Substitutions in a minibinder against a bacterial acyl-CoA thioesterase

The binder covered an exposed β-strand edge on a bacterial acyl-CoA thioesterase, together with the loop following that strand and a helical patch beside it. Such an edge offers backbone hydrogen bonds to any strand that lies alongside it.

Target sequence: MVTTTTNLIVRYAETDAQGVVHHANYLVWFEEARSDFLRQQGLAYSDMERDGFYVVVSEVAATYRAPAFYEDRICIETTLAKARSRLLEFTYRIRNSDAKLLVEGRTRHIVVGADKRPVSLPKPVLEKLLAARP

Starting binder, 82 residues: GPELIFDRDIEFTFRGETRTARAVAIRLDDGSIDLRIRYGDLRIILHWPEEMEPQLRGPEMTFAQRLMNIAKDHLRAALASR

Predicted complex (target, then binder):
């Protein structure tokens, strides 16, 4: 099983007037972390899109257990929970520098072509992803 | 048992077009809140434990963020009116 760690420092623009990270901002962090995961597998989004297939979000789930604050050091652990020819599912666990669990996330994705119709992942891509899941 | 906060269509605009999604908000027995949103094949499922509250609207750079913020506005209004 592959778990990717993505680290960031909370920016001012990501927080409200009290310095608390907006709940909607975590969707951006999920995307950044997912991109890191795929890149480590040699599967950058830009390369896949150049090759004519797109990984499109069909479901986002988040549990907001504790706030994150401006300038917090954030660690995102990303795991590929499911991989099938037309479907991917990722899970995310977001912690601060004290290792406190702040947010748990899950995203589900369908694979589409340039015409936005479902397509299967190329076999070499699917084989890489199958090897990376638990 | 679980308490329904609302189950309704919500309307919003995105890039100049009016759209409709379905949102269901439930307070669970442990005091936590589920907000479930559907728009076509897109689903968004948000959960706040009892000690947490939905925030005010944040940045809206994506469709999902816009939809999430609109549904949160409805939830906050429903909670405030009780």
């Amino acid at each position: 099983m592959v778990t990717t760690t993505t680290n960031l420092i909370v920016r001012y623009a990501e927080t409200d007037a009290q310095g608390v990270v907006h709940h909607a901002n975590y969707l951006v962090w999920f995307e950044e972390a997912r991109s890191d995961f795929l890149r480590q597998q040699g599967l950058a989004y830009s390369d896949m899109e150049r090759d004519g297939f797109y990984v499109v979000v069909s479901e986002v789930a988040a549990t907001y257990r504790a706030p994150a604050f401006y300038e917090d050091r954030i660690c995102i652990e990303t795991t590929l929970a499911k991989a099938r020819s037309r479907l991917l599912e990722f899970t995310y666990r977001i912690r601060n520098s004290d290792a406190k669990l702040l947010v748990e996330g899950r995203t589900r994705h369908i694979v589409v072509g340039a015409d936005k119709r479902p397509v299967s992942l190329p076999k070499p891509v699917l084989e890489k992803l199958l090897a990376a899941r638990p | 048992g679980p308490e329904l906060i609302f189950d309704r269509d919500i309307e919003f605009t995105f890039r100049g077009e009016t759209r409709t999604a379905r949102a269901v908000a439930i307070r669970l027995d442990d005091g936590s809140i589920d907000l479930r949103i559907r728009y076509g094949d897109l689903r968004i499922i948000l959960h706040w434990p009892e000690e947490m509250e939905p925030q005010l609207r944040g940045p809206e750079m994506t469709f999902a963020q816009r939809l999430m913020n609109i549904a949160k506005d409805h939830l906050r209004a429903a909670l405030a009116s009780r």

At the outset, the binder's fourth strand paired with this edge, the backbones of Arg43, Ile45 and His47 bonding along the target from Ser58 to Tyr64. The binder's two helices lay against the loop around target Pro67 and the patch around target His23. All structures and rankings here came from computed predictions of the interface, with no affinity measured. Each round altered the incumbent, the best design up to that point.

In round 1, the substitution I44D ranked worse than the start. Binder Ile44, in the pairing strand, had only grazed target Val60. The aspartate made no lasting contact, and the binder adopted a different pose. A carboxylate is costly to strip of water, which probably made it a poor neighbour for valine.

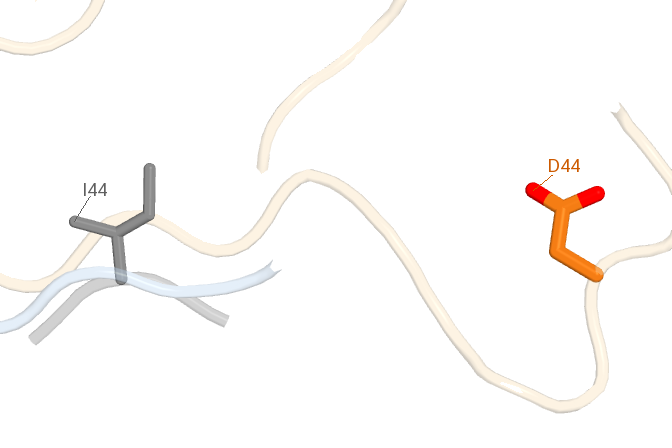
I44D, with the old binder laid onto the new pose, the old side chain gray and the new one orange; target residues, blue in close-ups, are too distant to be drawn here. These views use one predicted model apiece and draw its polar contacts as dashes; a bond that most other predictions lack is treated as absent in the text.

Round 2 combined I44L and H47F, and the predicted effect was large and positive. Binder Leu44 settled against target Val60, while Phe47 kept the histidine's backbone bonds to target Ala62 and Tyr64 and its contact with Thr63. Elsewhere, binder Met52 reached target His23 and binder Leu56 reached target Asp16 and His22, although binder Trp48 lost its hydrogen bond to His23. Better nonpolar packing is a plausible reason, but the credit could not be divided between the substitutions. Both were carried forward.

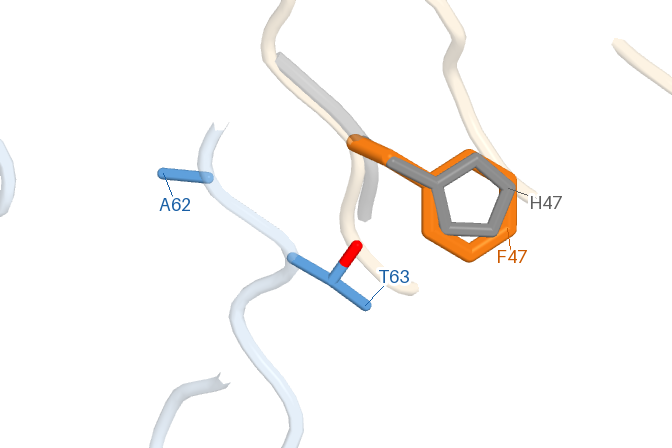
H47F beside target Ala62 and Thr63.

With L44E and Q55E, round 3 ranked far worse. Binder Leu44 had rested on target Val60, and Gln55, in the binder's first helix, had hydrogen-bonded to target His23. The variant could not be placed reliably on the target. An acid at position 44 recalled round 1, though either glutamate could have been responsible.

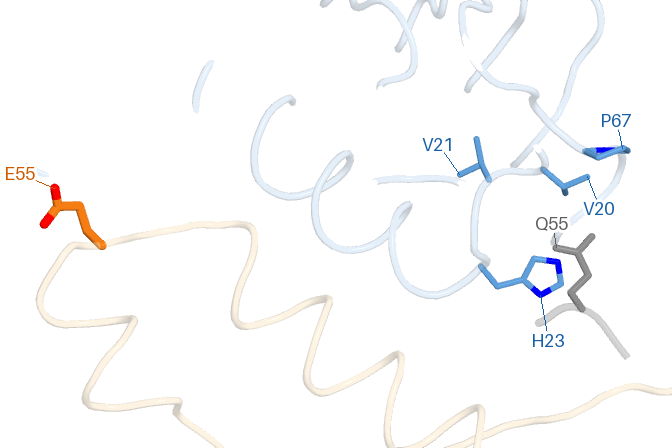
Q55E, laid onto the earlier design's pose, with target Val20, Val21, His23 and Pro67.

Round 4 tried L44W alone, with a strongly negative predicted effect. Where leucine had fitted against target Val60, tryptophan left the binder without a dependable pose. The indole was presumably too bulky to fit beside the paired strands, so hydrophobicity alone did not seem sufficient.

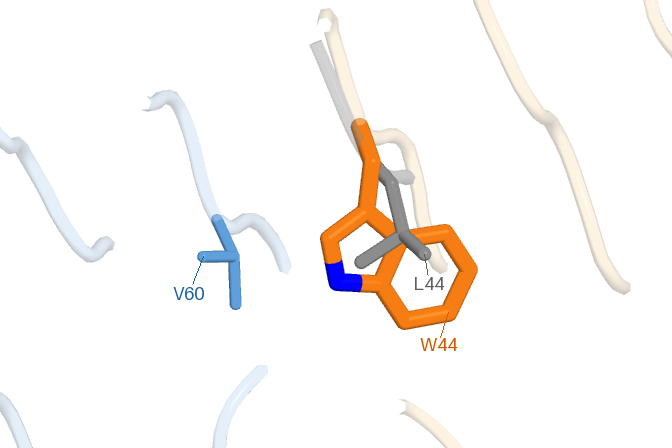
L44W, laid onto the earlier design's pose, next to target Val60.

The pair R43K and Q55H ranked worse in round 5. Binder Lys43 preserved the backbone bonds to target Ser58 and Val60 and added contact with Glu59. Binder His55 gave up the glutamine's hydrogen bond to target His23 and lay against Pro67 instead. The pose shifted, and the first helix lost the contacts gained in round 2. That rearrangement may have been the cost, but it could not be assigned to either substitution.

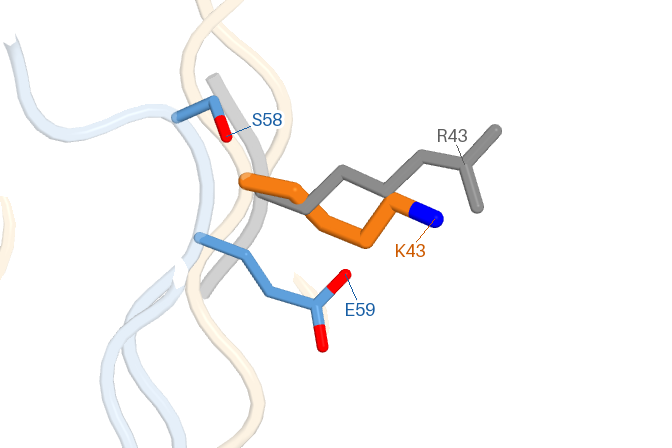
R43K with target Ser58 and Glu59.

In round 6, F47Y ranked far better and became part of the incumbent. Binder Tyr47 made the same contacts as phenylalanine, bonding through its backbone to target Ala62 and Tyr64 and lying against Thr63. The differences appeared elsewhere as the pose adjusted: binder Leu42 met target Val57, binder Pro49 met target Arg65, and binder Trp48 regained its hydrogen bond to target His23, while the first helix gave up some contact with that histidine. A hydroxyl may suit a partly exposed ring beside threonine, but the local contacts did not explain so large a gain.

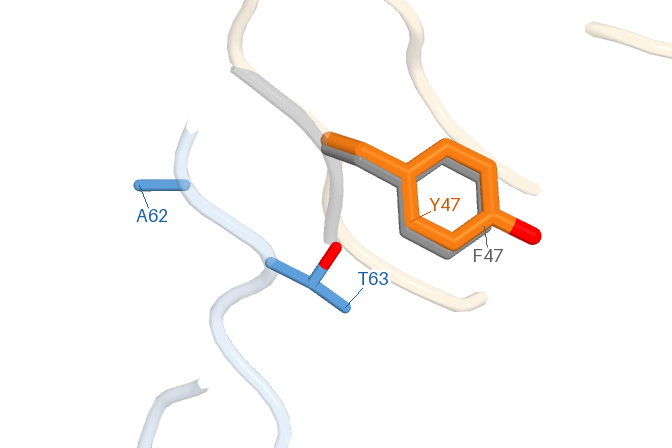
F47Y beside target Ala62 and Thr63.

Y47R followed in round 7 and ranked far worse. Arginine maintained the backbone pairing but lost the contact with target Thr63. As the binder shifted, its Trp48 lost the hydrogen bond to target His23, and its Pro49 and Met52 left target Arg65. A flexible, charged chain apparently could not replace a flat ring here, even with the strands still paired.

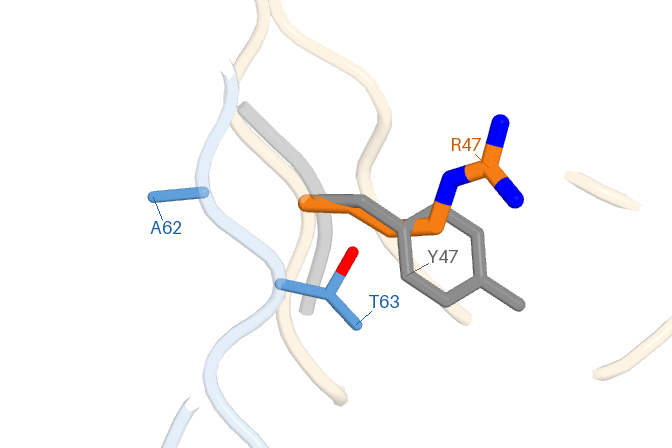
Y47R with target Ala62 and Thr63.

Round 8 placed D73Y in the binder's second helix, and the ranking hardly moved. Aspartate and tyrosine alike only brushed target Ala24, suggesting a position too peripheral for a larger side chain to help. The incumbent stayed.

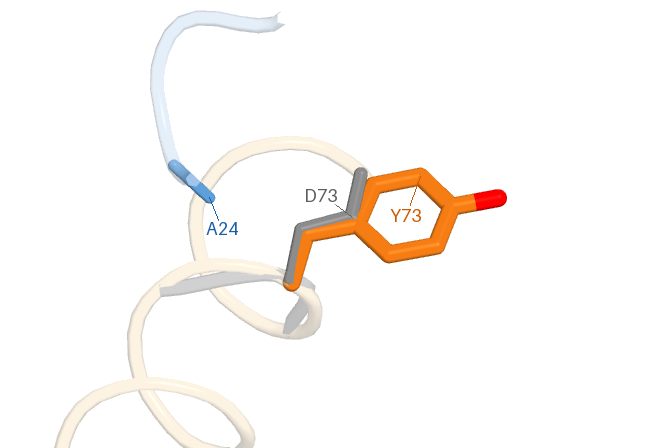
D73Y near target Ala24.

For I45K and R82K, in round 9, the predicted effect was strongly negative. Binder Ile45 had lain across target Glu59 and Ala61 in the middle of the paired strand. Arg82, the binder's C-terminal residue, had made backbone hydrogen bonds to target Glu31 and Arg34, leaned on target Tyr45 and formed a salt bridge with target Glu49. With lysine at both sites, no trustworthy pose emerged. Two separate anchors had changed, and either might account for the loss.

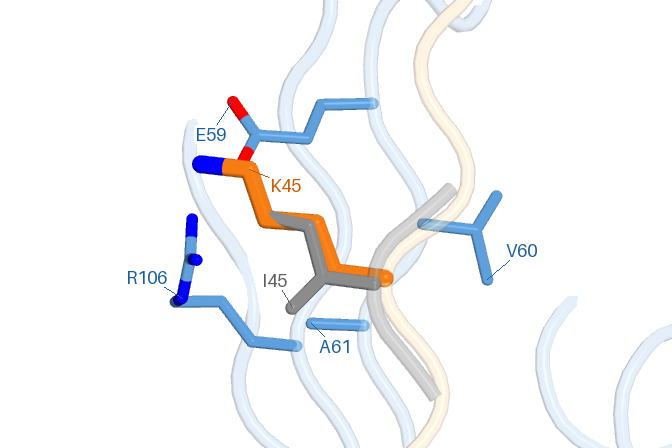
I45K among target Glu59, Val60, Ala61 and Arg106.

R43L made no appreciable difference in round 10 and was not kept. Leucine retained the backbone bonds to target Ser58 and Val60 and touched Glu59, which binder Ile45 ceased to contact. Arginine, lysine and leucine had now all supported the same pairing, so this position seemed to contribute mainly through its backbone.

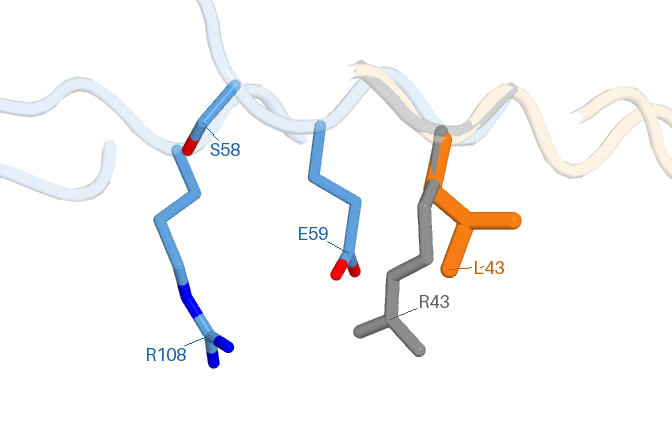
R43L with target Ser58, Glu59 and Arg108.

Round 11 brought W48V and D73M, which together ranked worse. Binder Trp48 had spanned target His23 and Tyr64 and hydrogen-bonded to the histidine, whereas valine scarcely reached Tyr64. Binder Met73 found a new contact with target His22. Loss of the broad indole seemed the likelier cause, given the tolerance of position 73 in round 8, although W48V was never tested alone.

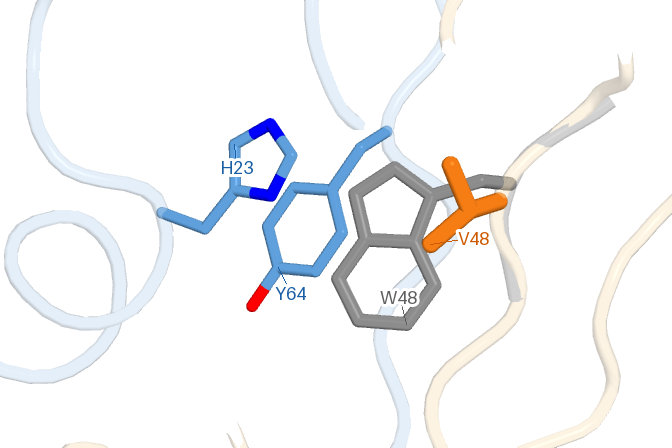
W48V beside target His23 and Tyr64.

In round 12, L42K with M52W ranked far worse. These binder residues had flanked the paired segment, Leu42 against target Val57 and Ser58, and Met52 along the target from Tyr64 to Pro67. The variant's placement was too uncertain to read contacts from. A charge beside valine, or a rigid ring in place of pliable methionine, could each have disrupted the fit.

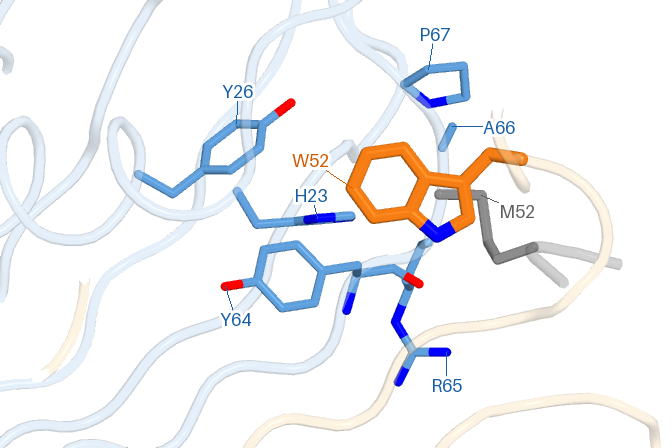
M52W with target His23, Tyr26 and the stretch from Tyr64 to Pro67.

The single substitution R82H had a large negative predicted effect in round 13. Histidine held no persistent contact with the target, forfeiting the arginine's hydrogen bonds to Glu31 and Arg34, its packing against Tyr45 and its salt bridge to Glu49. Being shorter and mostly neutral, it probably lacked both the reach and the charge to secure the binder's tail.

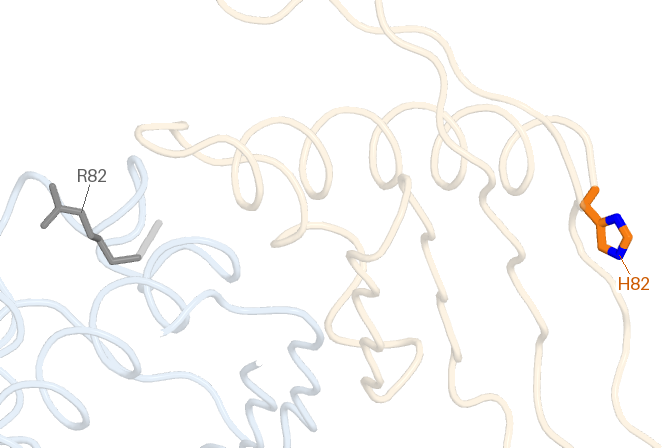
R82H, with the old binder laid onto the new pose and no target residue near enough to draw.

D41I and I45W, in round 14, ranked about level with the incumbent and were set aside. In the binder loop preceding the strand, Ile41 met target Ile110, where aspartate had only skimmed Ser58. Binder Trp45 kept the backbone bonds to target Val60 and Ala62 and the contact with Ala61, but not that with Glu59. Position 45 appeared to have more room than position 44, though opposing effects of the two substitutions could not be excluded.

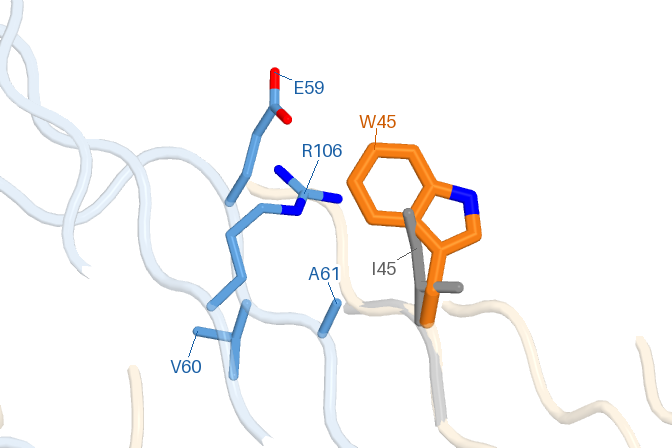
I45W among target Glu59, Val60, Ala61 and Arg106.

Round 15 paired Y47L with Q55K, and the design ranked far worse. Binder Leu47 lost both the backbone pairing and the contact with target Thr63, remaining only faintly in touch with Tyr64. Binder Lys55 exchanged the glutamine's contacts with target His23 and Pro67 for glancing ones with Asp16, Gln18 and His22, and the pose moved. This fitted a preference for a ring at position 47, but the lysine may have contributed.

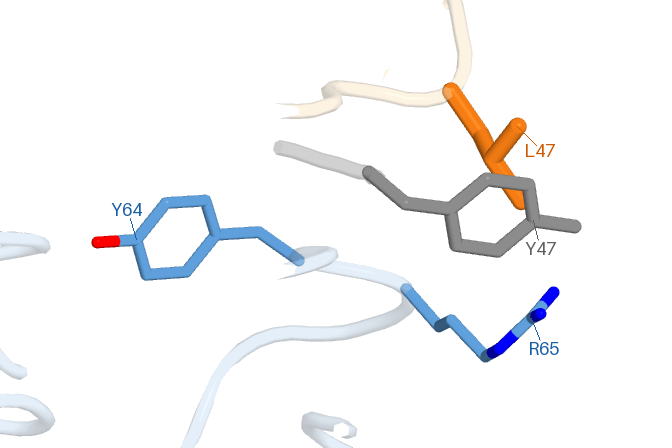
Y47L, with the old binder laid onto the new pose, near target Tyr64 and Arg65.

The predicted effect of L44Q in round 16 was roughly neutral, and leucine was retained. Glutamine sat against target Val60 as leucine had. Set beside the aspartate, glutamate and tryptophan variants, this suggested that the site needed moderate size and no negative charge more than it needed a pure hydrocarbon.

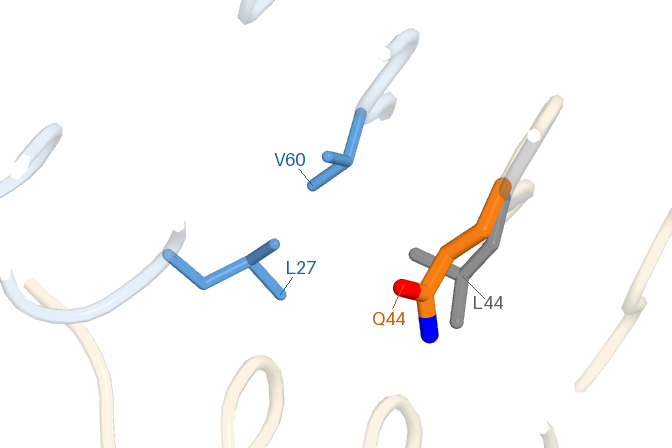
L44Q with target Leu27 and Val60.

In round 17, I45M and H74I left the ranking essentially unchanged, and neither was adopted. Binder Met45 reproduced the isoleucine's backbone bonds and its contacts with target Glu59 and Ala61. In the second helix, binder Ile74 still covered target His23, Ala24 and Leu27 but lacked the histidine's hydrogen bond to Tyr64. Covering that patch may have mattered more than making the bond.

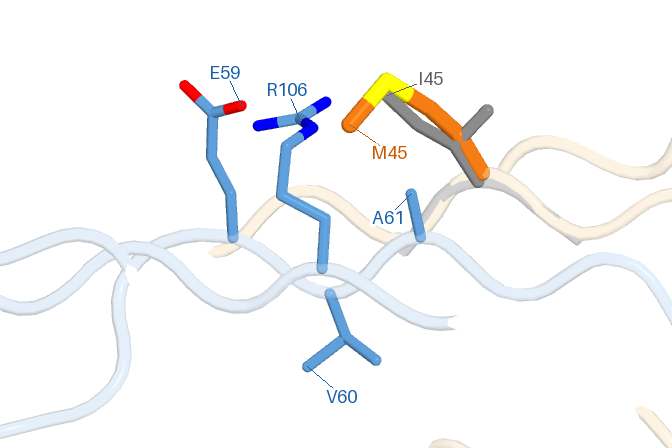
I45M among target Glu59, Val60, Ala61 and Arg106.

The best design overall was that of round 6. It differed from the start by I44L and H47Y, ranked far better, and had a confidently predicted interface.

Final binder: GPELIFDRDIEFTFRGETRTARAVAIRLDDGSIDLRIRYGDLRLILYWPEEMEPQLRGPEMTFAQRLMNIAKDHLRAALASR

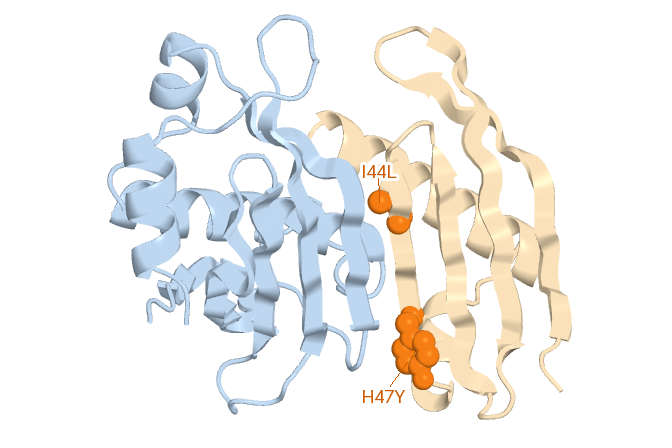
The whole final complex, with the target pale blue, the binder pale orange and the side chains changed by I44L and H47Y as orange spheres.

Against this target, the predictions favored a binder strand paired with the edge from Ser58 to Tyr64 through the backbones of binder positions 43, 45 and 47. They preferred an aromatic ring at 47 against target Thr63, with tyrosine the best tried, and a medium-sized, uncharged side chain such as leucine or glutamine at 44 against target Val60. Position 43 accepted arginine or leucine, and 45 accommodated several hydrophobic residues. Beyond the strand, they favored binder Arg82 reaching target Tyr45 and Glu49 and, on the weaker evidence of paired substitutions, keeping binder Leu42, Trp48, Met52 and Gln55. They disfavored an acid or a bulky ring at 44, arginine at 47 and histidine at 82. Lysine at 42 or 45 and leucine at 47 also looked risky, though each was seen only alongside another change.